Redesigning a minibinder for a Streptomyces DUF4440 protein

The target, a DUF4440 domain-containing protein from Streptomyces (possibly just one domain of it): MSSTLEELTRAAEEHGRLYVEAFNAGDVDVLKAMYTEDAVSVWEPGNPLTGKEREASLAEFVAQKPKMTATLREAHVTSNTALLVVDWAIDISTPEGDEHLEGTGLDVLRLGPDGKWRFAIDNPFGAES

The starting design, a 71-residue minibinder with three helices: DEELEELLYGGYGLMIALMIARQRFRKKVRRVRRKYPGPEGAEIAEREIAKLRREYERTRRRLFRIKEELQ

In silico complex, binder last:
Amino acid sequence: MSSTLEELTRAAEEHGRLYVEAFNAGDVDVLKAMYTEDAVSVWEPGNPLTGKEREASLAEFVAQKPKMTATLREAHVTSNTALLVVDWAIDISTPEGDEHLEGTGLDVLRLGPDGKWRFAIDNPFGAES
Amino acid sequence: DEELEELLYGGYGLMIALMIARQRFRKKVRRVRRKYPGPEGAEIAEREIAKLRREYERTRRRLFRIKEELQ
Repeated sequence: MSSTLEELTRAAEEHGRLYVEAFNAGDVDVLKAMYTEDAVSVWEPGNPLTGKEREASLAEFVAQKPKMTATLREAHVTSNTALLVVDWAIDISTPEGDEHLEGTGLDVLRLGPDGKWRFAIDNPFGAES
Repeated sequence: DEELEELLYGGYGLMIALMIARQRFRKKVRRVRRKYPGPEGAEIAEREIAKLRREYERTRRRLFRIKEELQ
């Protein structure tokens, strides 16, 4: 049991690293595959996105070539669910100048039948008061 | 906010505009709290933050309305 928890925790850390890598590379198809089919993104508090709207918003964001860093602060892992507390920052260029975005997210991962973690809930301001 | 509306018309997407608006609001709040620290400044800080929050909420509503119109 404890070794399985350690393995699942390391896999959740790896998911985070791979997500940041794909995000920074603009690999939209790779990013989409890192979400469950029923995933919910709450990028604006109170305005959850699902399905095609979620995917379109992700593609629009990544098209602006943002650069993300992230640090996993906490991981709470079961046999098939992970709750992650993530400190993140994104730098993005706009016609009006450079913008620095940052927050602390509360993300939920679900373990797939293929043994891979995927976002079930992508909640980048979820740990903000 | 004219800058954020221009981003929306320029195809940046609603979520980027909203995130920028939120970050700018958070920075302004932090600046107010630094300017009016401690109990002596608390009432002034609360009034200034309430004004900033109303401005931020108006910006949010405008961005959502523009998105609806573009659809």

The site on the target included a helix bearing E60, F61 and Q64, strands bearing I92 and E99 to G103, and loops around W43, E96 and F125. All structures and binding effects here were computed, not measured in a laboratory. A script made the changes, each time to the best design so far, called the parent sequence.

The first design was L18F+K27E. The binder's L18 lay against the target's E44, while K27 had no steady contact. With these changes, the binder was predicted to bind more loosely, and the parent sequence stayed. F18 still met E44, but the binder's M19 traded the target's W43 for W88. The larger ring may have shifted the helix, though adding negative charge near an acidic site could also have hurt.

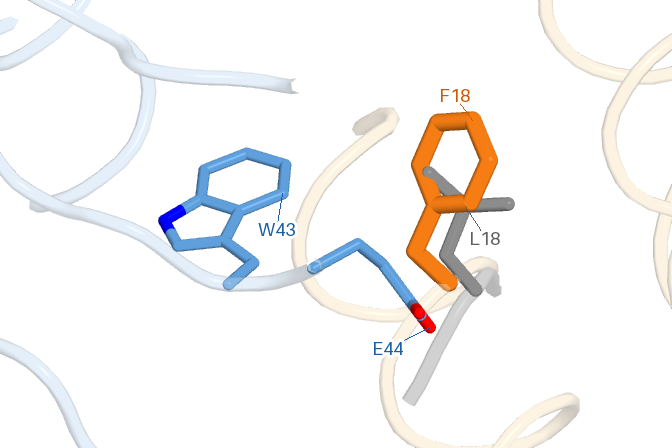
L18F beside the target's W43 and E44, with the old side chain gray, the new one orange and target residues blue. Dashes in these pictures mark polar contacts in a single prediction; only those that persist from model to model count as bonds in the text.

Next came E3Q+M15I. The binder's E3 sat close to the target's similarly charged E96, and M15 touched the target's W43, E44 and L49. In the model, this variant looked like a better binder, and it became the parent sequence. Q3 stayed against E96 without the charge, while I15 met W43 and F61. Both relief of repulsion and a branched side chain against aromatic rings could have helped.

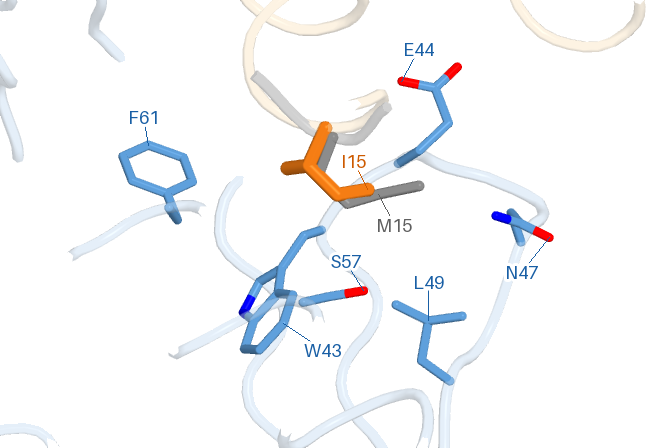
M15I among the target's W43, E44, L49 and F61.

In I20L+R60N, the binder's I20 had rested on the target's E99, and its R60 had formed a salt bridge with the target's E44. Predicted recognition of the target was far poorer, so the design was dropped. L20 also reached L101, while N60 made only a hydrogen bond to E44. Losing the charge pairing seemed a likely cost, although the binder's R26 also lost its bond to the target's E102 backbone.

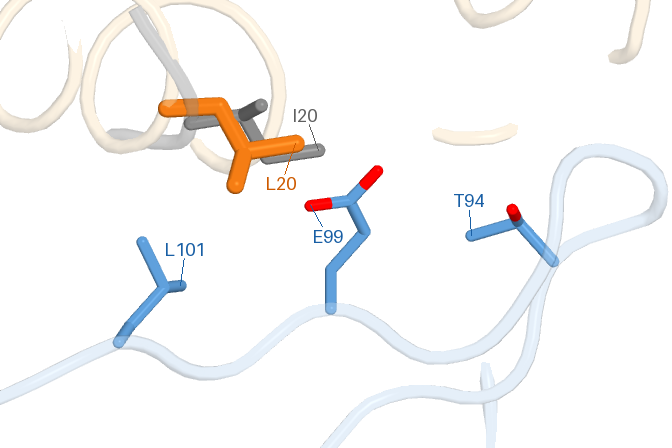
I20L near the target's E99 and L101.

G10Q+G13P replaced two binder glycines. G10, in the first helix, had no lasting contact, and G13, in the following loop, just grazed the target's E60. With both applied, modelled binding was enhanced, and this became the parent sequence. Q10 hydrogen-bonded to the target's E96, P13 nestled against E60 and Q64, and the binder's Q3 gained a bond to the E96 backbone. Swapping flexible glycines for residues that limit backbone motion may also have steadied this corner.

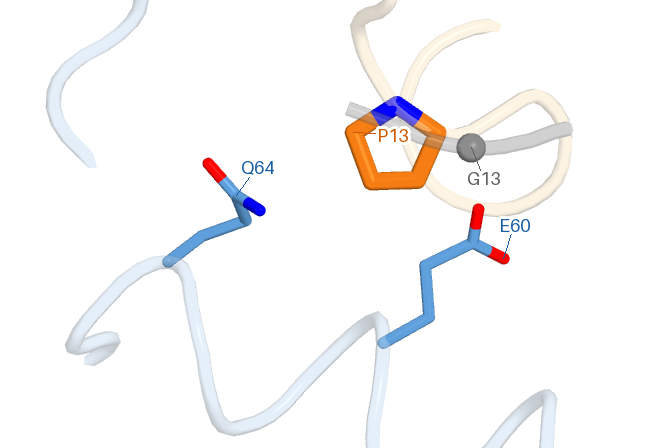
G13P beside the target's E60 and Q64.

Q3V+L7I altered the binder's first helix, where Q3 bonded to the target's E96 backbone and L7 leaned on P95 and E96. Binding was expected to be weaker, and the parent sequence was kept. Both new residues touched the same partners, but valine could not make the hydrogen bond. Valine and isoleucine also branch close to the backbone, which may have suited this helix less well.

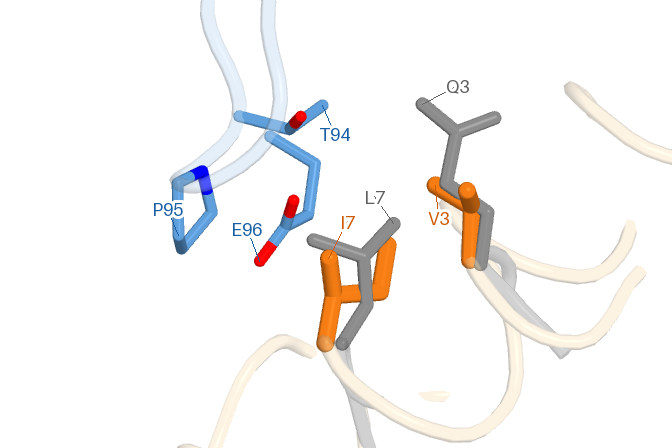
Q3V and L7I by the target's T94, P95 and E96.

Q10H+P13K changed the binder residues that bonded to the target's E96 and lay against its E60 and Q64, respectively. The binder was predicted to bind much more loosely, and neither change was kept. H10 touched P95 and made no bond to E96. K13 met A56 and E60 without forming a salt bridge, and the binder's I16 lost contact with Q64. A loop no longer restrained by proline was one plausible cause.

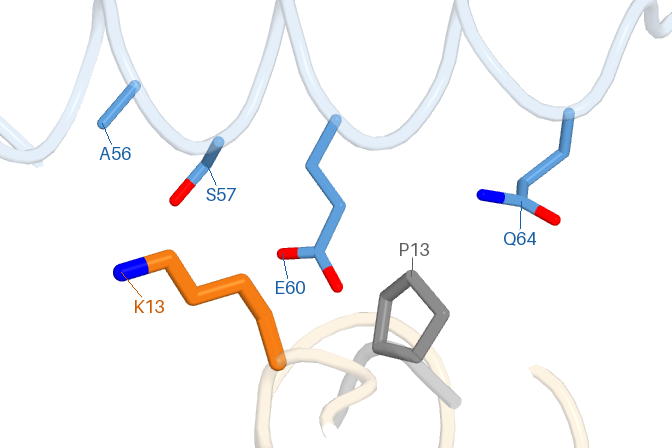
P13K near the target's A56, E60 and Q64.

In E6R+Y12M, the binder's E6 had only brushed the target's E96, while Y12 had spanned the target's Q64, T94 and P95. The modelled variant looked neither better nor worse, so the parent sequence stood. R6 formed a salt bridge with E96, but the binder's Q3 and Q10 lost their bonds to that residue, and M12 kept only T94. The new bridge may simply have replaced existing interactions.

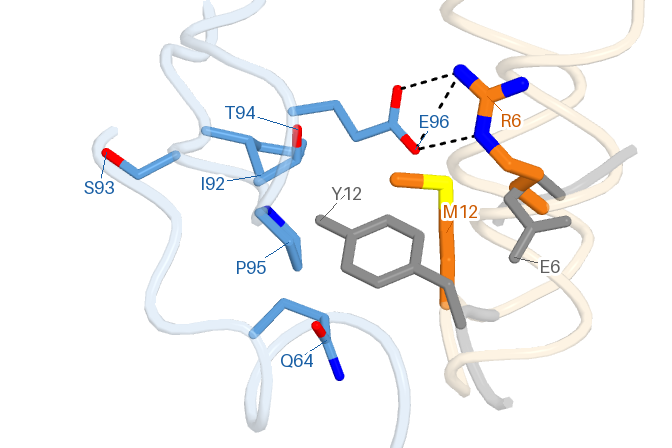
E6R and Y12M with the target's Q64, T94, P95 and E96.

Q3T+R60M changed the binder's partners for the target's E96 backbone and E44 carboxylate. Computed recognition was far poorer, and the design was set aside. T3 touched E96 without bonding to it, and M60 lay against E44 with no charge to offer. The binder's Y56 picked up a hydrogen bond to E44, but I15 and F64 lost touch with it. As with R60N, suspicion fell on the missing salt bridge.

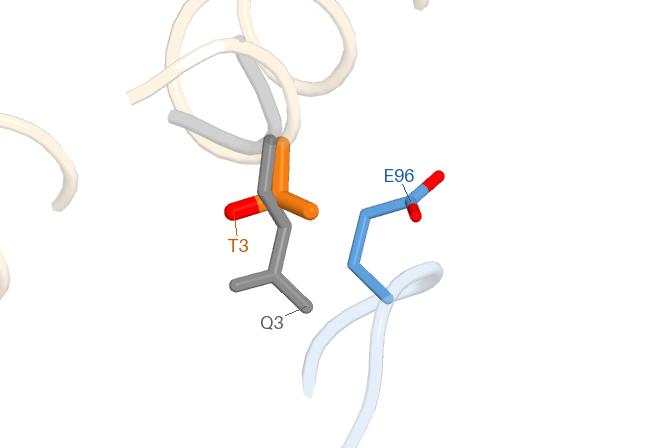
Q3T beside the target's E96.

I20L+R22Y acted on the binder's second helix, where I20 met the target's E99 and R22 lay across P45 and F125. Predicted binding was maintained, and the parent sequence did not change. L20 again added L101, and Y22 covered the same residues as the arginine, suggesting that position 22 supplied surface more than charge. I20L's apparent harmlessness here pointed to R60N as the earlier problem.

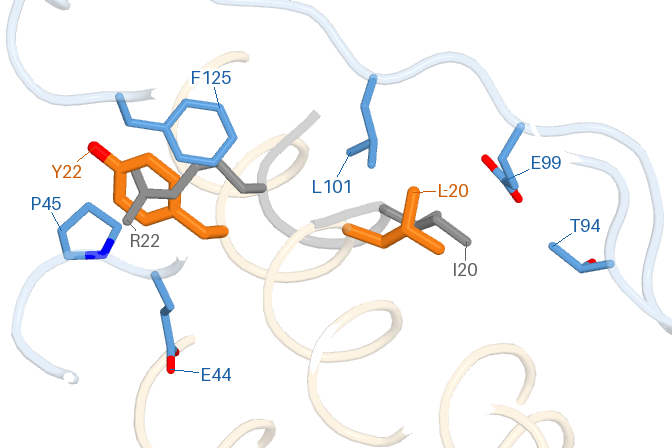
I20L and R22Y with the target's P45, E99, L101 and F125.

R26K+T59S followed. The binder's R26 bonded to the target's E102 backbone and formed a salt bridge with E128, while T59 had no regular partner. Binding was expected to be stronger, and the design became the parent sequence. K26 preserved both interactions, and S59 stayed out of the interface. The contacts did not explain the gain, and neither change was tested alone.

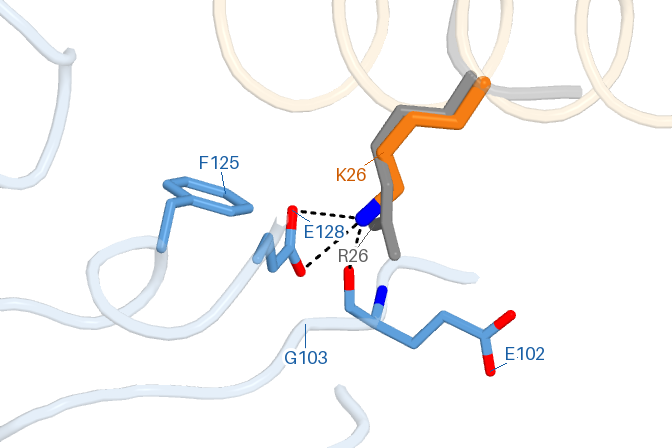
R26K near the target's E102 and E128.

A17V+E68A changed two binder residues with no consistent contact with the target. The binder was predicted to bind about as before, so the parent sequence was retained. Neither V17 nor A68 engaged the target, which probably explained the lack of effect.

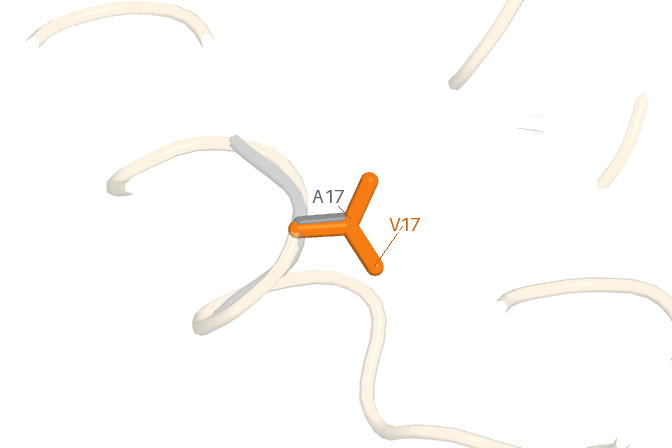
A17V, with no target residue close enough to be drawn.

In Q23H+R60L, the binder's Q23 had touched the target's L101 and bonded to the E102 backbone, while R60 had paired with E44. In the model this looked like a much worse binder, and it was discarded. H23 bonded to the target's H100 backbone instead, the binder's K26 lost its bond to E102, and L60 hardly reached E44. Every replacement of R60 had accompanied a large predicted loss, implicating its positive charge, though always alongside another change.

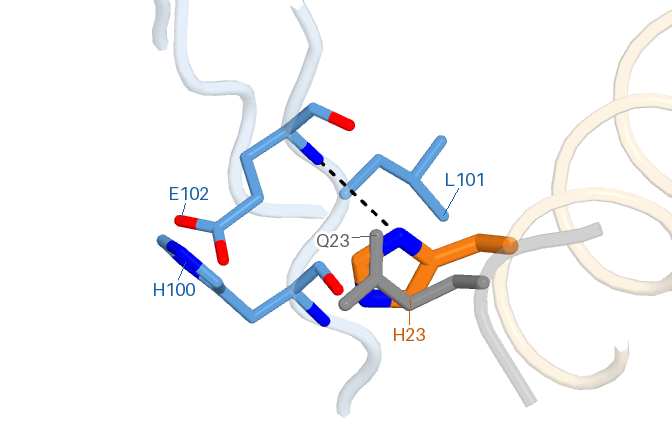
Q23H along the target's H100, L101 and E102.

P13R+I16E changed the binder's P13, which sat against the target's E60 and Q64, and I16, which fitted among F61, Q64 and I92. Predicted recognition was far poorer, and the parent sequence remained. R13 hydrogen-bonded to the target's S57 and E16 to Q64, but the contact with I92 went, and the binder's M19 lost F61. Putting a carboxylate beside a hydrophobic patch was probably costly, on top of removing the proline.

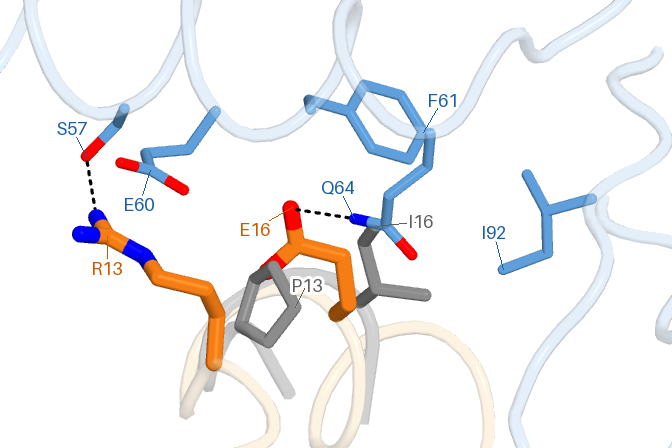
P13R and I16E among the target's S57, E60, F61, Q64 and I92.

P13Q+R22L replaced the same binder proline, along with the arginine lying over the target's P45 and F125. Modelled binding was sharply reduced, and the design was not kept. L22 retained both partners, while Q13 hydrogen-bonded to the target's E60 and to the backbone of S57 and F61. As with lysine and arginine, new polar contacts apparently could not replace proline's shape and stiffness, although R22L may have contributed.

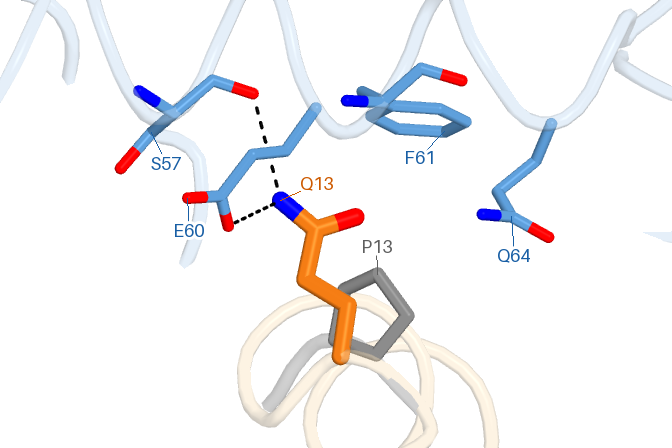
P13Q beside the target's S57, E60, F61 and Q64.

Y12M+E68A paired the binder tyrosine that touched the target's Q64, T94 and P95 with a residue outside the interface. Binding was expected to be on par with that of the parent sequence, which stayed in place. M12 again met only T94, and A68 met nothing. With no new salt bridge to compensate this time, the tyrosine's wider reach seemed dispensable.

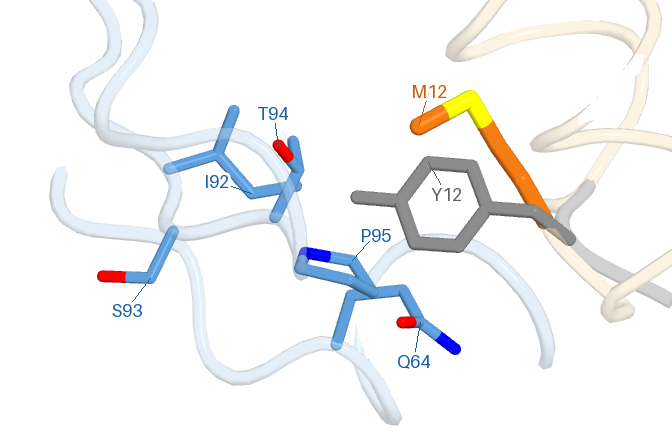
Y12M near the target's Q64, T94 and P95.

In I15T+M19L, the binder's I15 had touched the target's W43 and E44, and M19 had reached W43, F61, L101 and F125. The binder was predicted to bind more loosely, and the changes were dropped. T15 kept only W43, while L19 lost that ring. A more polar residue at 15 and a shorter one at 19 probably covered the hydrophobic patch less well.

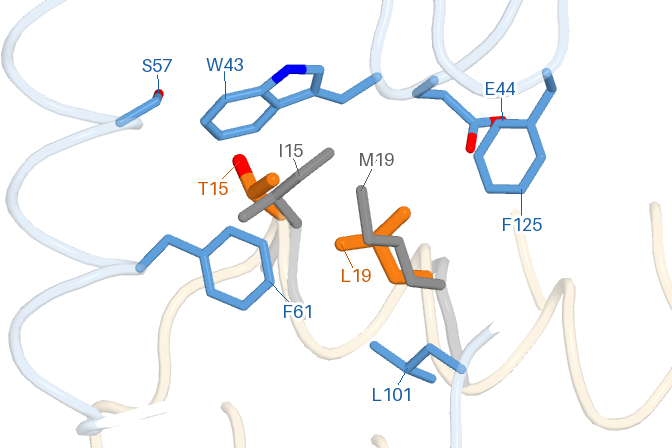
I15T and M19L with the target's W43, E44, F61, L101 and F125.

The best design overall carried E3Q+G10Q+G13P+M15I+R26K+T59S. It was predicted to bind far better than the starting design, with a confidently modelled interface.

Its sequence: DEQLEELLYQGYPLIIALMIARQRFKKKVRRVRRKYPGPEGAEIAEREIAKLRREYERSRRRLFRIKEELQ

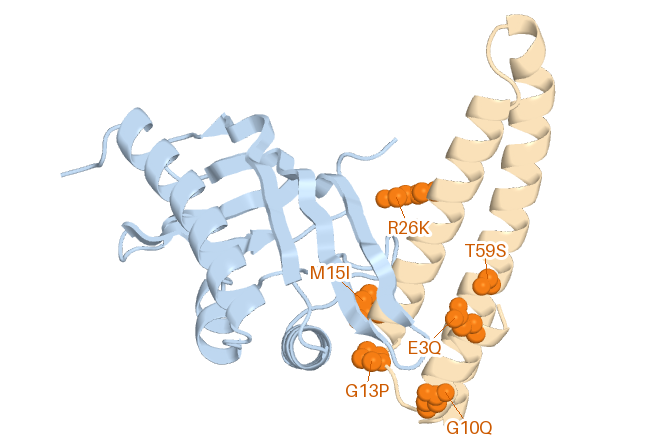
The final complex, with the target pale blue, the binder pale orange and side chains that differ from the start as orange spheres.

Because changes came in pairs, the lessons for single positions remained inferences. The predictions favored a hydrophobic center, with binder I15, I16 and M19 covering the target's W43, F61, I92, L101 and F125, and proline at binder position 13 against the target's E60 and Q64. Around that center, they favored positive charges facing the target's acids: R60 for E44, K26 for E128 and the untested R24 for E99. Neutral glutamines at binder positions 3 and 10 suited the target's E96, and Q23 suited its E102 backbone.

Binder positions 12, 17, 20 and 68 tolerated the changes tried, and 22 accepted tyrosine. The predictions argued most strongly against removing R60 or P13, and also against polar residues in the hydrophobic center or a shorter side chain at 19. A new hydrogen bond or salt bridge did not, by itself, mean tighter predicted binding.